# Reading an Antibody Interface, One Mutant at a Time

The surface covered here is a strongly charged, mostly helical face of the target, where basic and acidic side chains sit among a few greasy and aromatic ones. It belongs to the lysozyme inhibitor LprI-like N-terminal domain-containing protein from Vibrio ezurae, and the binder is an antibody Fv, a paired heavy-chain and light-chain variable domain. Every structure and every outcome below is computed; none has been measured.

Target sequence: MGMNDCYAKEYQSWDSELNRAYNALGGSNNEGLKIAQRDWIRFRDSQLNYLKAEFDNRQGTKWILEYDVLRNRLIKEQVERLQIIYHTDN

Starting binder, the first parent sequence: VH: QVQLLESGAVLARPGTSVKISCKASGFTITDYAMHWVKQRPGQGLEWIGGNEPDDGDPMYDPKFQGRVTITADTSTSTVFMELSSLRSEDTAVYYCARPYFHSFAYWGQGTLVTVSS VL: DIQMTQSPSSLSASVGDRVTITCKASQDLKGDLSWYQQKPEKAPKSLIYYSDLLADGVPSRFSGSGSGTDYTLTISSLQPEDFATYYCLQLRVLPSTFGGGTKVEIK

The two are predicted to dock like this:
Amino acid sequence: MGMNDCYAKEYQSWDSELNRAYNALGGSNNEGLKIAQRDWIRFRDSQLNYLKAEFDNRQGTKWILEYDVLRNRLIKEQVERLQIIYHTDN
Amino acid sequence: QVQLLESGAVLARPGTSVKISCKASGFTITDYAMHWVKQRPGQGLEWIGGNEPDDGDPMYDPKFQGRVTITADTSTSTVFMELSSLRSEDTAVYYCARPYFHSFAYWGQGTLVTVSS
Amino acid sequence: DIQMTQSPSSLSASVGDRVTITCKASQDLKGDLSWYQQKPEKAPKSLIYYSDLLADGVPSRFSGSGSGTDYTLTISSLQPEDFATYYCLQLRVLPSTFGGGTKVEIK
Repeated sequence: MGMNDCYAKEYQSWDSELNRAYNALGGSNNEGLKIAQRDWIRFRDSQLNYLKAEFDNRQGTKWILEYDVLRNRLIKEQVERLQIIYHTDN
Repeated sequence: QVQLLESGAVLARPGTSVKISCKASGFTITDYAMHWVKQRPGQGLEWIGGNEPDDGDPMYDPKFQGRVTITADTSTSTVFMELSSLRSEDTAVYYCARPYFHSFAYWGQGTLVTVSS
Repeated sequence: DIQMTQSPSSLSASVGDRVTITCKASQDLKGDLSWYQQKPEKAPKSLIYYSDLLADGVPSRFSGSGSGTDYTLTISSLQPEDFATYYCLQLRVLPSTFGGGTKVEIK
């Protein structure tokens, strides 16, 4: 199993957790949450695009692994943030 | 890695039923709503319906209400769409789709259903 | 039901052209609109979601904008692989509805 494949599987696992937490907080019926989640997606993309731009002209593939690590960290942190909110209300 | 694989093309007669499948891999199907979209030859896209996460009640476009049933089998990670009382205008490609933040990010390859008399 | 009016229904353009496609909803979508690209005999591909968020793997020449009832997909410099049919979708109010599509053809 390649390192990229492991990171991709981890991301999908976090995405399932994120979707579950999002829906537990009301999902599409919660307008404030929709705005917050959209802003997080924009933040995630900005962070990843910045990393890519800083290292795009480098030889080798090391930055690709760092990209995957950051990507997983960003989604994990958002899952944890929504879980904190959920536990505070319950 | 998220993949949606639909069942093969179907040739059916008017008045009969068809049941097509959408096998999901790379995610847990109970964590996402699963939707079905119709496209007649040379025509645009039309939403049929979708189920809710955690086996909630399906929602259907009124044009299909009473003729369509969307179900899932979590043990095989498969979503089904059954369309009954087939008519010639049901000849179409049928796509399954998984949402990502209020859009359909992942699509099956499509299943051609041909209804001929 | 929300009606989605997409304009134009077709257009002809050359490689390098700036292409603009519009989608008008019968109700305020509050930005909850997505765009898809479809090539013949292929499944649709997500381009833009929530009016202006770029889907994964989509080139930066694609962008979305708009609010309320009026939304726009822009291709800043058309490439050979961009000749396709484009659809908008609202998934805010059930039944979910697509626009009628815009076919972008080579001139």

Residues are numbered sequentially along each chain shown, not by an antibody numbering scheme.

In the starting model, heavy-chain Asp31 and Arg98 form salt bridges with target Arg20 and Asp15. Heavy-chain Phe101 lies against target Tyr22, Gln37, Arg38 and Ile41. On the light chain, Asp32 pairs with target Lys34, Asp52 with Arg38 and Arg42, and Arg92 with Glu31. Each mutant below is compared with the current parent sequence, which changes only when a mutant replaces it.

## 1. Light-chain Y49E and D52T

What happens when framework Tyr49 becomes glutamate and Asp52, in the second light-chain loop (CDR-L2), becomes threonine?

Prediction: The mutant ranks far lower, and the parent sequence stays. In the parent sequence, Tyr49 rests against target Ile41, while Asp52 forms salt bridges with target Arg38 and Arg42. The mutant has no reliable modelled pose, so its new contacts cannot be read. A likely factor is that threonine carries no charge to pair with the two arginines, though Y49E changes at the same time.

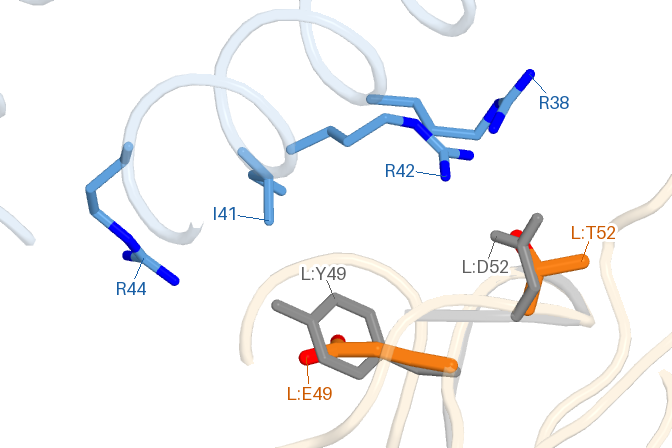
Close-up of light-chain Y49E and D52T near target Arg38, Ile41, Arg42 and Arg44, with old side chains gray, new ones orange and target residues blue. Each close-up shows one of several predicted models, with close polar atoms joined by dashes; a bond that most other predictions lack is treated as absent in the text.

## 2. Heavy-chain G26Y and D31W

Both positions lie in the first heavy-chain loop (CDR-H1). How does the interface respond to tyrosine at 26 and tryptophan at 31?

Prediction: This pair is expected to reduce affinity greatly, so the parent sequence is kept. Gly26 makes only slight contact with target Gln12. Asp31 does more, with a salt bridge to target Arg20 and a hydrogen bond from its backbone to Asn19. No dependable pose emerges for the mutant. Tryptophan cannot replace aspartate's negative charge opposite Arg20, which may contribute, but the two mutations are not separated.

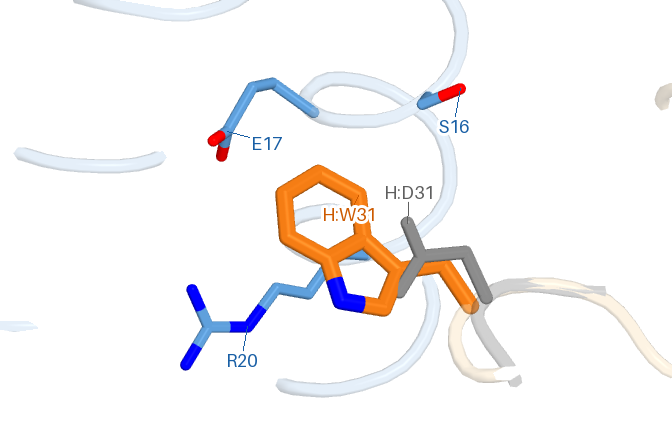
Close-up of heavy-chain D31W near target Ser16, Glu17 and Arg20.

## 3. Heavy-chain D54V, Y100Q and F101Y

Asp54 sits in the second heavy-chain loop (CDR-H2), and Tyr100 and Phe101 in the third (CDR-H3). What do valine, glutamine and tyrosine do in their places?

Prediction: Ranking far higher, this mutant becomes the new parent sequence. Position 54 has no steady target contact before or after. At 100, a hydrogen bond to target Arg44 gives way to one with Asp15. Tyr101 keeps Phe101's contacts with target Tyr22, Gln37 and Ile41, loses the one with Arg38, and adds a hydrogen bond to Gln37. Nearby, heavy-chain His102 loses its hydrogen bond to Tyr22 and its contact with Lys34. The added hydroxyl at 101 plausibly helps beside polar Gln37, but the gain belongs to all three mutations together.

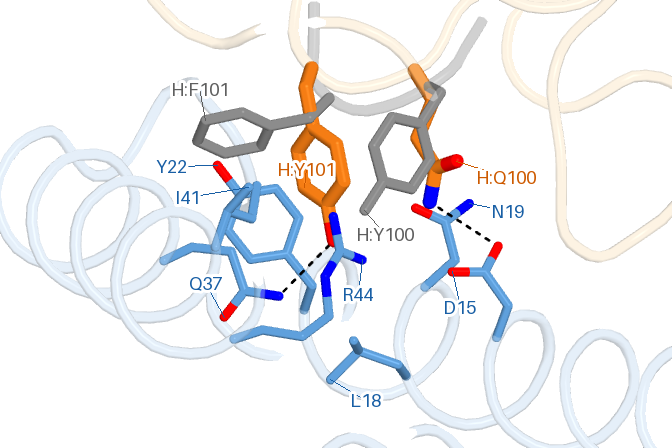
Close-up of heavy-chain F101Y and Y100Q near target Asp15, Leu18, Asn19, Tyr22, Gln37, Ile41 and Arg44.

## 4. Heavy-chain H102P with light-chain Y50F and S51D

His102 is in CDR-H3; Tyr50 and Ser51 are in CDR-L2. What follows from proline, phenylalanine and aspartate at these sites?

Prediction: The mutant ranks lower and is set aside. Heavy-chain His102 touches target Ser28, a contact Pro102 does not keep. Light-chain Tyr50 lies against target Lys34 and Arg38, whereas Phe50 turns up against Ile41. Position 51 has no steady contact either way. Heavy-chain Val2 and Phe27 also lose target Gln12, while Asp31 trades its contact with Ser16 for a backbone hydrogen bond to Asn23. Phenylalanine, lacking a hydroxyl, may suit the polar surroundings of position 50 less well, but no single mutation can be blamed.

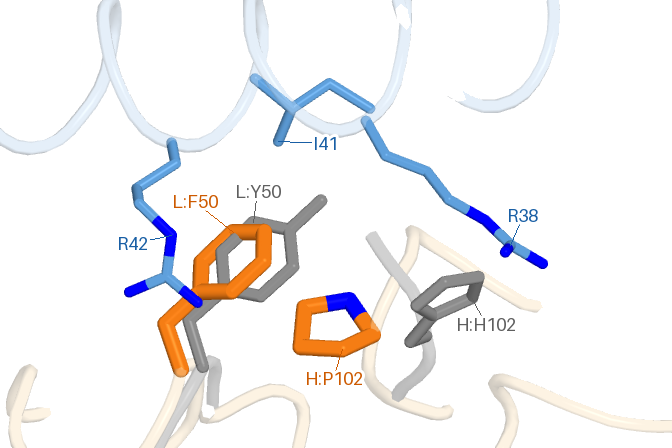
Close-up of light-chain Y50F and heavy-chain H102P near target Arg38, Ile41 and Arg42.

## 5. Heavy-chain Y101F and light-chain L53M

What if CDR-H3 Tyr101 returns to phenylalanine while CDR-L2 Leu53 becomes methionine?

Prediction: Affinity is expected to fall sharply, and the parent sequence remains. Heavy-chain Tyr101 touches target Tyr22, Gln37 and Ile41 and hydrogen-bonds to Gln37; light-chain Leu53 covers Ile41 and Arg42. The mutant yields no pose firm enough to interpret. Phenylalanine cannot make the tyrosine's side-chain hydrogen bond, a possible reason for the drop, although L53M may share in it.

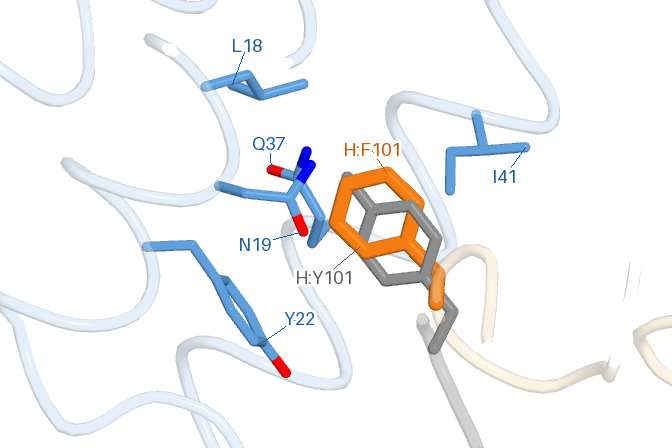
Close-up of heavy-chain Y101F near target Leu18, Asn19, Tyr22, Gln37 and Ile41.

## 6. Heavy-chain Y32N, R98I and Y101T

Tyr32 belongs to CDR-H1, and Arg98 and Tyr101 to CDR-H3. Can asparagine, isoleucine and threonine stand in for them?

Prediction: Far lower is where this triple mutant ranks, and it is not carried forward. In the parent sequence, Tyr32 hydrogen-bonds to target Gln12, Asp15 and Ser16 and lies against Asp15, Ser16 and Asn19. Arg98 forms a salt bridge with Asp15, and Tyr101 makes the contacts described above. The model cannot place the mutant with confidence. Isoleucine has no charge to offer Asp15, and two aromatic rings disappear; any of these losses could matter.

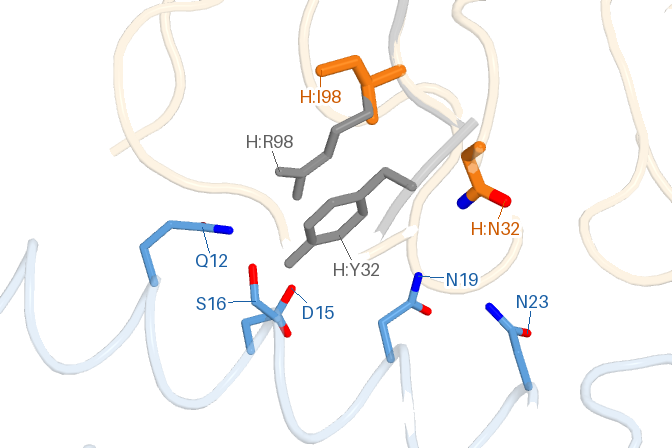
Close-up of heavy-chain Y32N and R98I near target Gln12, Asp15, Ser16, Asn19 and Asn23.

## 7. Heavy-chain A105Q and light-chain L53I

Ala105 lies at the end of CDR-H3, and Leu53 is in CDR-L2. What does a pairing of glutamine and isoleucine do?

Prediction: The mutant ranks higher and becomes the parent sequence. Yet position 105 has no steady target contact before or after, and light-chain Ile53 touches the same target residues as Leu53, Ile41 and Arg42. The contacts therefore do not explain the gain.

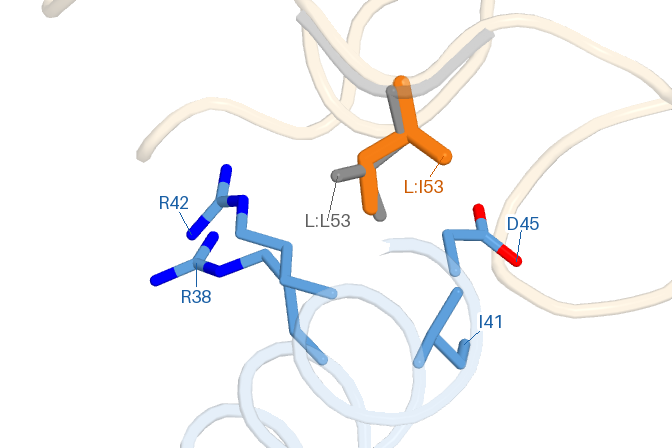
Close-up of light-chain L53I near target Arg38, Ile41, Arg42 and Asp45.

## 8. Heavy-chain Y101T and light-chain Y50W

How does the complex fare with threonine at heavy-chain 101 in CDR-H3 and tryptophan at light-chain 50 in CDR-L2?

Prediction: A large loss of affinity is expected, so the parent sequence holds. Heavy-chain Tyr101 hydrogen-bonds to target Gln37 and lies against Gln37 and Ile41, while light-chain Tyr50 rests on Lys34 and Arg38. With both replaced, no trustworthy pose is found. Threonine is much smaller than tyrosine and has no ring, so it probably covers less of this patch; the share due to Y50W is unknown.

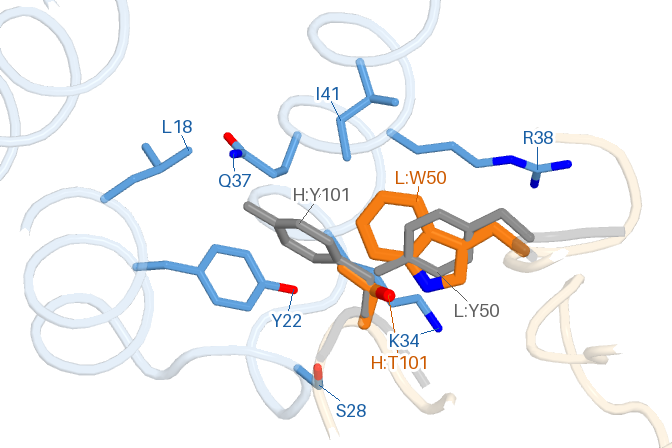
Close-up of light-chain Y50W and heavy-chain Y101T near target Leu18, Tyr22, Ser28, Lys34, Gln37, Arg38 and Ile41.

## 9. Light-chain G31S and I53V

Gly31 sits in the first light-chain loop (CDR-L1) and Ile53 in CDR-L2. What changes with serine and valine there?

Prediction: This mutant ranks lower, leaving the parent sequence in place. Position 31 grazes target Arg38 with either residue. Ile53 sits firmly against target Ile41 and Arg42, but Val53 makes only light contact with them and with Asp45. Valine is the smaller side chain, which probably accounts for the weaker contact and may explain the lower rank.

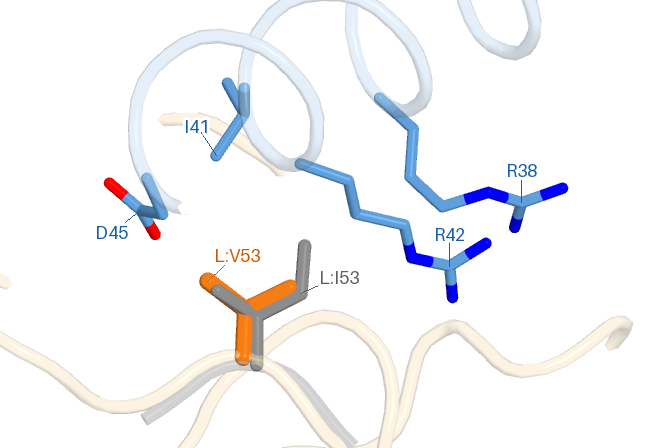
Close-up of light-chain I53V near target Arg38, Ile41, Arg42 and Asp45.

## 10. Heavy-chain T28E and light-chain G31P

What is the effect of glutamate at CDR-H1 position 28 combined with proline at CDR-L1 position 31?

Prediction: The pair ranks far lower and is dropped. Heavy-chain Thr28's faint contact with target Ser16 disappears, as does the hydrogen bond from heavy-chain Asp31 to Ser16. Light-chain Pro31, however, sits more fully against target Arg38 than glycine does, and light-chain Tyr50 and Asp52 both gain interactions with that arginine. These contacts do not account for so large a fall.

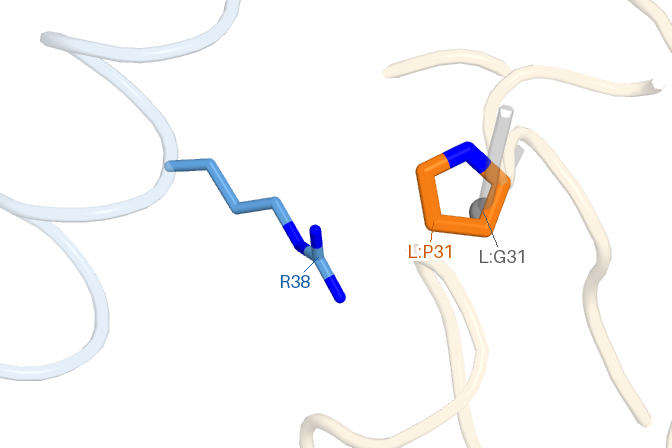
Close-up of light-chain G31P near target Arg38.

## 11. Heavy-chain P99V and light-chain G31D

What do valine at CDR-H3 position 99 and aspartate at CDR-L1 position 31 bring?

Prediction: Affinity is expected to be enhanced, and the mutant becomes the parent sequence. Heavy-chain position 99 has no steady target contact with either residue. Light-chain Gly31 only grazes target Arg38, whereas Asp31 lies against it and forms a salt bridge. Heavy-chain Gln100 also gains a hydrogen bond to target Asn19, and light-chain Tyr50 gains one to Tyr22. Opposite charges at light-chain 31 and target Arg38 offer a plausible reason, though P99V is not tested apart.

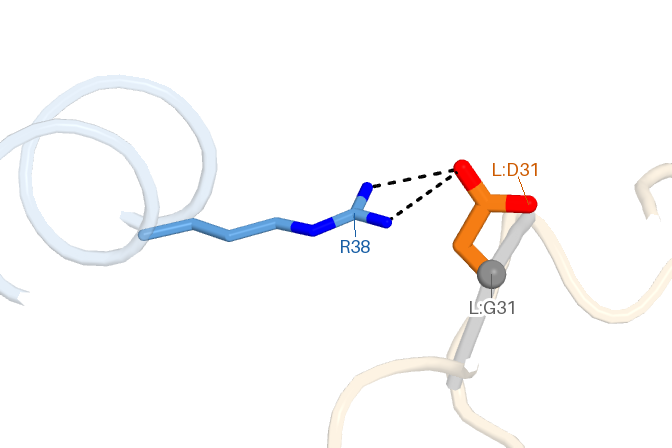
Close-up of light-chain G31D near target Arg38.

## 12. Heavy-chain T28S and Y32N

Both mutations fall in CDR-H1. Does the loop tolerate serine at 28 and asparagine at 32?

Prediction: The mutant ranks far lower, and the parent sequence is retained. Tyr32's hydrogen bonds to target Gln12, Asp15 and Ser16 shrink to a single one between Asn32 and Asn19. Thr28's slight touch on Ser16 goes too. Nearby, heavy-chain Phe27 loses Gln12 and Asp31 loses Ser16, while new contacts with Asn19 and Asn23 do not make up the difference. Asparagine is smaller and lacks an aromatic ring, so it probably cannot span the same group of residues.

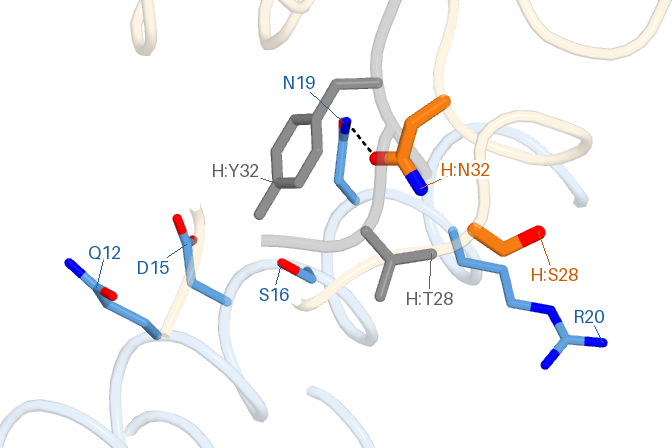
Close-up of heavy-chain Y32N and T28S near target Gln12, Asp15, Ser16, Asn19 and Arg20.

## 13. Heavy-chain G26Q and Y101L

What if CDR-H1 Gly26 becomes glutamine and CDR-H3 Tyr101 becomes leucine?

Prediction: Expected affinity is greatly reduced, and the mutant is not kept. Gln26 makes only slight contact with target Lys9 and Gln12. Leu101 still meets target Tyr22 but loses Gln37 and Ile41, along with the hydrogen bond to Gln37. Heavy-chain Gln100 also lets go of Asn19. Leucine is greasy but has neither ring nor hydroxyl, which probably makes it a poor substitute for tyrosine here.

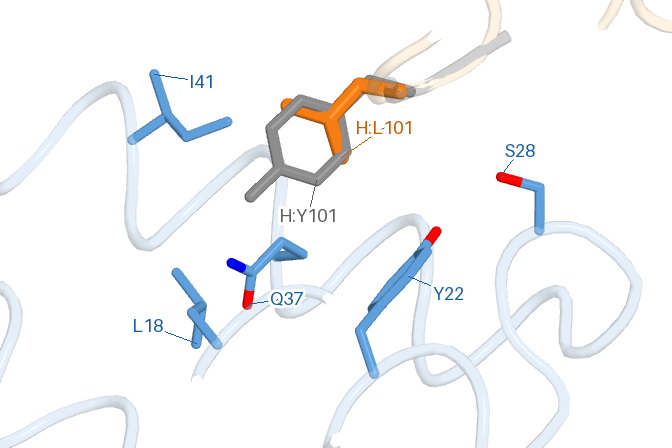
Close-up of heavy-chain Y101L near target Leu18, Tyr22, Ser28, Gln37 and Ile41.

## 14. Heavy-chain G26Y and Q100H

How does tyrosine at CDR-H1 position 26 work alongside histidine at CDR-H3 position 100?

Prediction: The mutant ranks lower, so the parent sequence stands. Position 26 makes the same slight contact with target Gln12 before and after. Gln100 hydrogen-bonds to target Asp15 and Asn19, while His100 only skims them. The lost hydrogen bonds are a reasonable explanation, with some doubt left by G26Y.

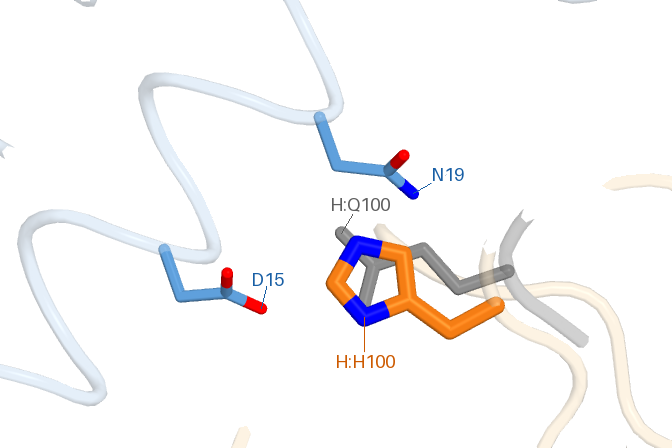
Close-up of heavy-chain Q100H near target Asp15 and Asn19.

## 15. Heavy-chain D31N and Y32E

Two neighbors in CDR-H1 change together. What do asparagine at 31 and glutamate at 32 do?

Prediction: Far lower again is the ranking, and the parent sequence is unchanged. Asp31 starts with a salt bridge to target Arg20 and hydrogen bonds to Ser16 and Asn19; Asn31 only brushes Arg20 and Asn23. Tyr32's network with Gln12, Asp15 and Ser16 is reduced to one hydrogen bond between Glu32 and Asn19. Charge offers a likely reason: asparagine cannot pair with Arg20, and glutamate is poorly suited to a site beside Asp15.

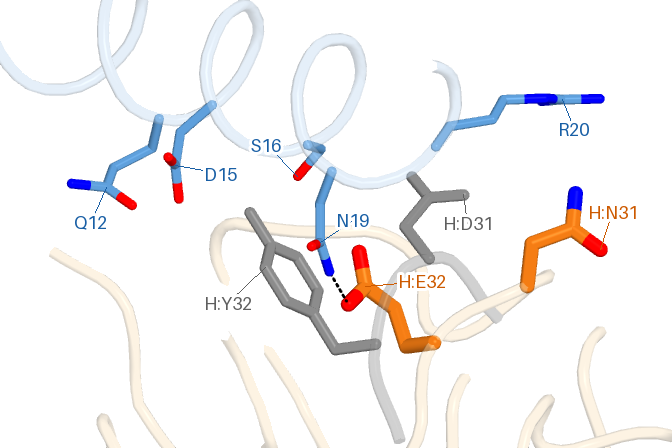
Close-up of heavy-chain Y32E and D31N near target Gln12, Asp15, Ser16, Asn19 and Arg20.

## 16. Heavy-chain H102A and light-chain I53L

What results from alanine at CDR-H3 position 102 and a return to leucine at CDR-L2 position 53?

Prediction: The mutant ranks higher and replaces the parent sequence. Heavy-chain Ala102 keeps only a trace of His102's contact with target Ser28. Light-chain Leu53 touches Ile41 and Arg42, as Ile53 does, and adds Arg38. Light-chain Lys30 gains contact with Glu31, and Arg92 a hydrogen bond to the backbone of Ser28, while heavy-chain Gln100 loses its hydrogen bond to Asn19. The wider contact of Leu53 may help, but H102A could matter as much.

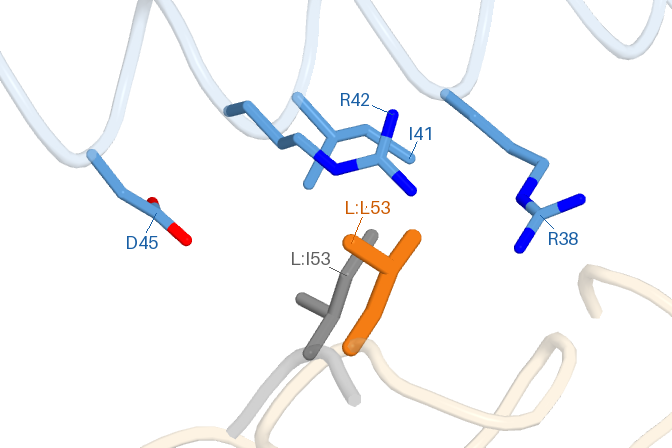
Close-up of light-chain I53L near target Arg38, Ile41, Arg42 and Asp45.

## The final design

The last mutant is the best overall and ranks far higher than the starting binder. It carries heavy-chain D54V, P99V, Y100Q, F101Y, H102A and A105Q, plus light-chain G31D; light-chain position 53 is leucine, as at the start.

Final binder: VH: QVQLLESGAVLARPGTSVKISCKASGFTITDYAMHWVKQRPGQGLEWIGGNEPVDGDPMYDPKFQGRVTITADTSTSTVFMELSSLRSEDTAVYYCARVQYASFQYWGQGTLVTVSS VL: DIQMTQSPSSLSASVGDRVTITCKASQDLKDDLSWYQQKPEKAPKSLIYYSDLLADGVPSRFSGSGSGTDYTLTISSLQPEDFATYYCLQLRVLPSTFGGGTKVEIK

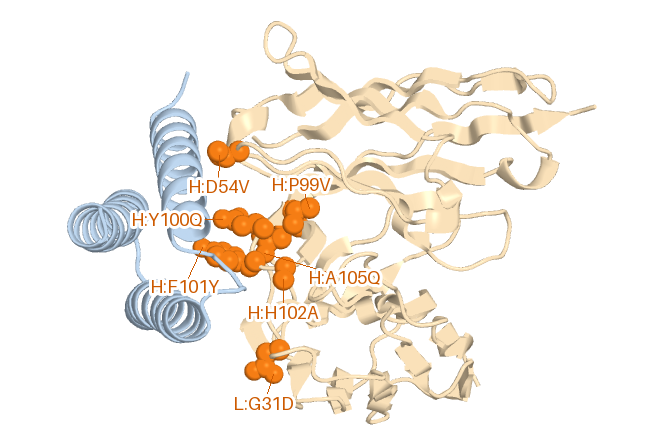
The whole final complex, with the target pale blue, the binder pale orange and the side chains that differ from the start shown as orange spheres.

## What this target wants from a binder

The predictions favor matching charge with opposite charge. Target Arg38 and Arg42 call for acidic light-chain residues, met by Asp52 and, for Arg38, Asp31. Light-chain Asp32 serves Lys34 in the same way. Heavy-chain Asp31 answers Arg20, and heavy-chain Arg98 answers Asp15. Mutants that remove the charge at heavy-chain 31 or 98, or light-chain 52, all rank far lower, though always with a second mutation present.

They also favor tyrosine at two heavy-chain positions. Tyr32 joins Gln12, Asp15 and Ser16, and neither asparagine nor glutamate replaces it. Tyr101 combines a ring against Tyr22 and Ile41 with a hydrogen bond to Gln37; phenylalanine, threonine and leucine all fare far worse in its place. Glutamine at heavy-chain 100 looks better than histidine for reaching Asp15.

Light-chain position 53 wants a greasy side chain long enough to cover Ile41 and Arg42. Leucine and isoleucine both appear in favored designs, so the choice between them is unsettled, while valine and methionine appear only in mutants that rank lower. Light-chain Tyr50 is best kept, since neither phenylalanine nor tryptophan appears in a favored mutant.

What to avoid, then, is stripping charge from a salt bridge, placing acid beside Asp15, or trading the key tyrosines for smaller side chains. Enlarging heavy-chain Gly26 never accompanies a gain. The benefits seen with changes at heavy-chain 54, 99 and 105, which make no steady target contact, remain unexplained and are weaker guides.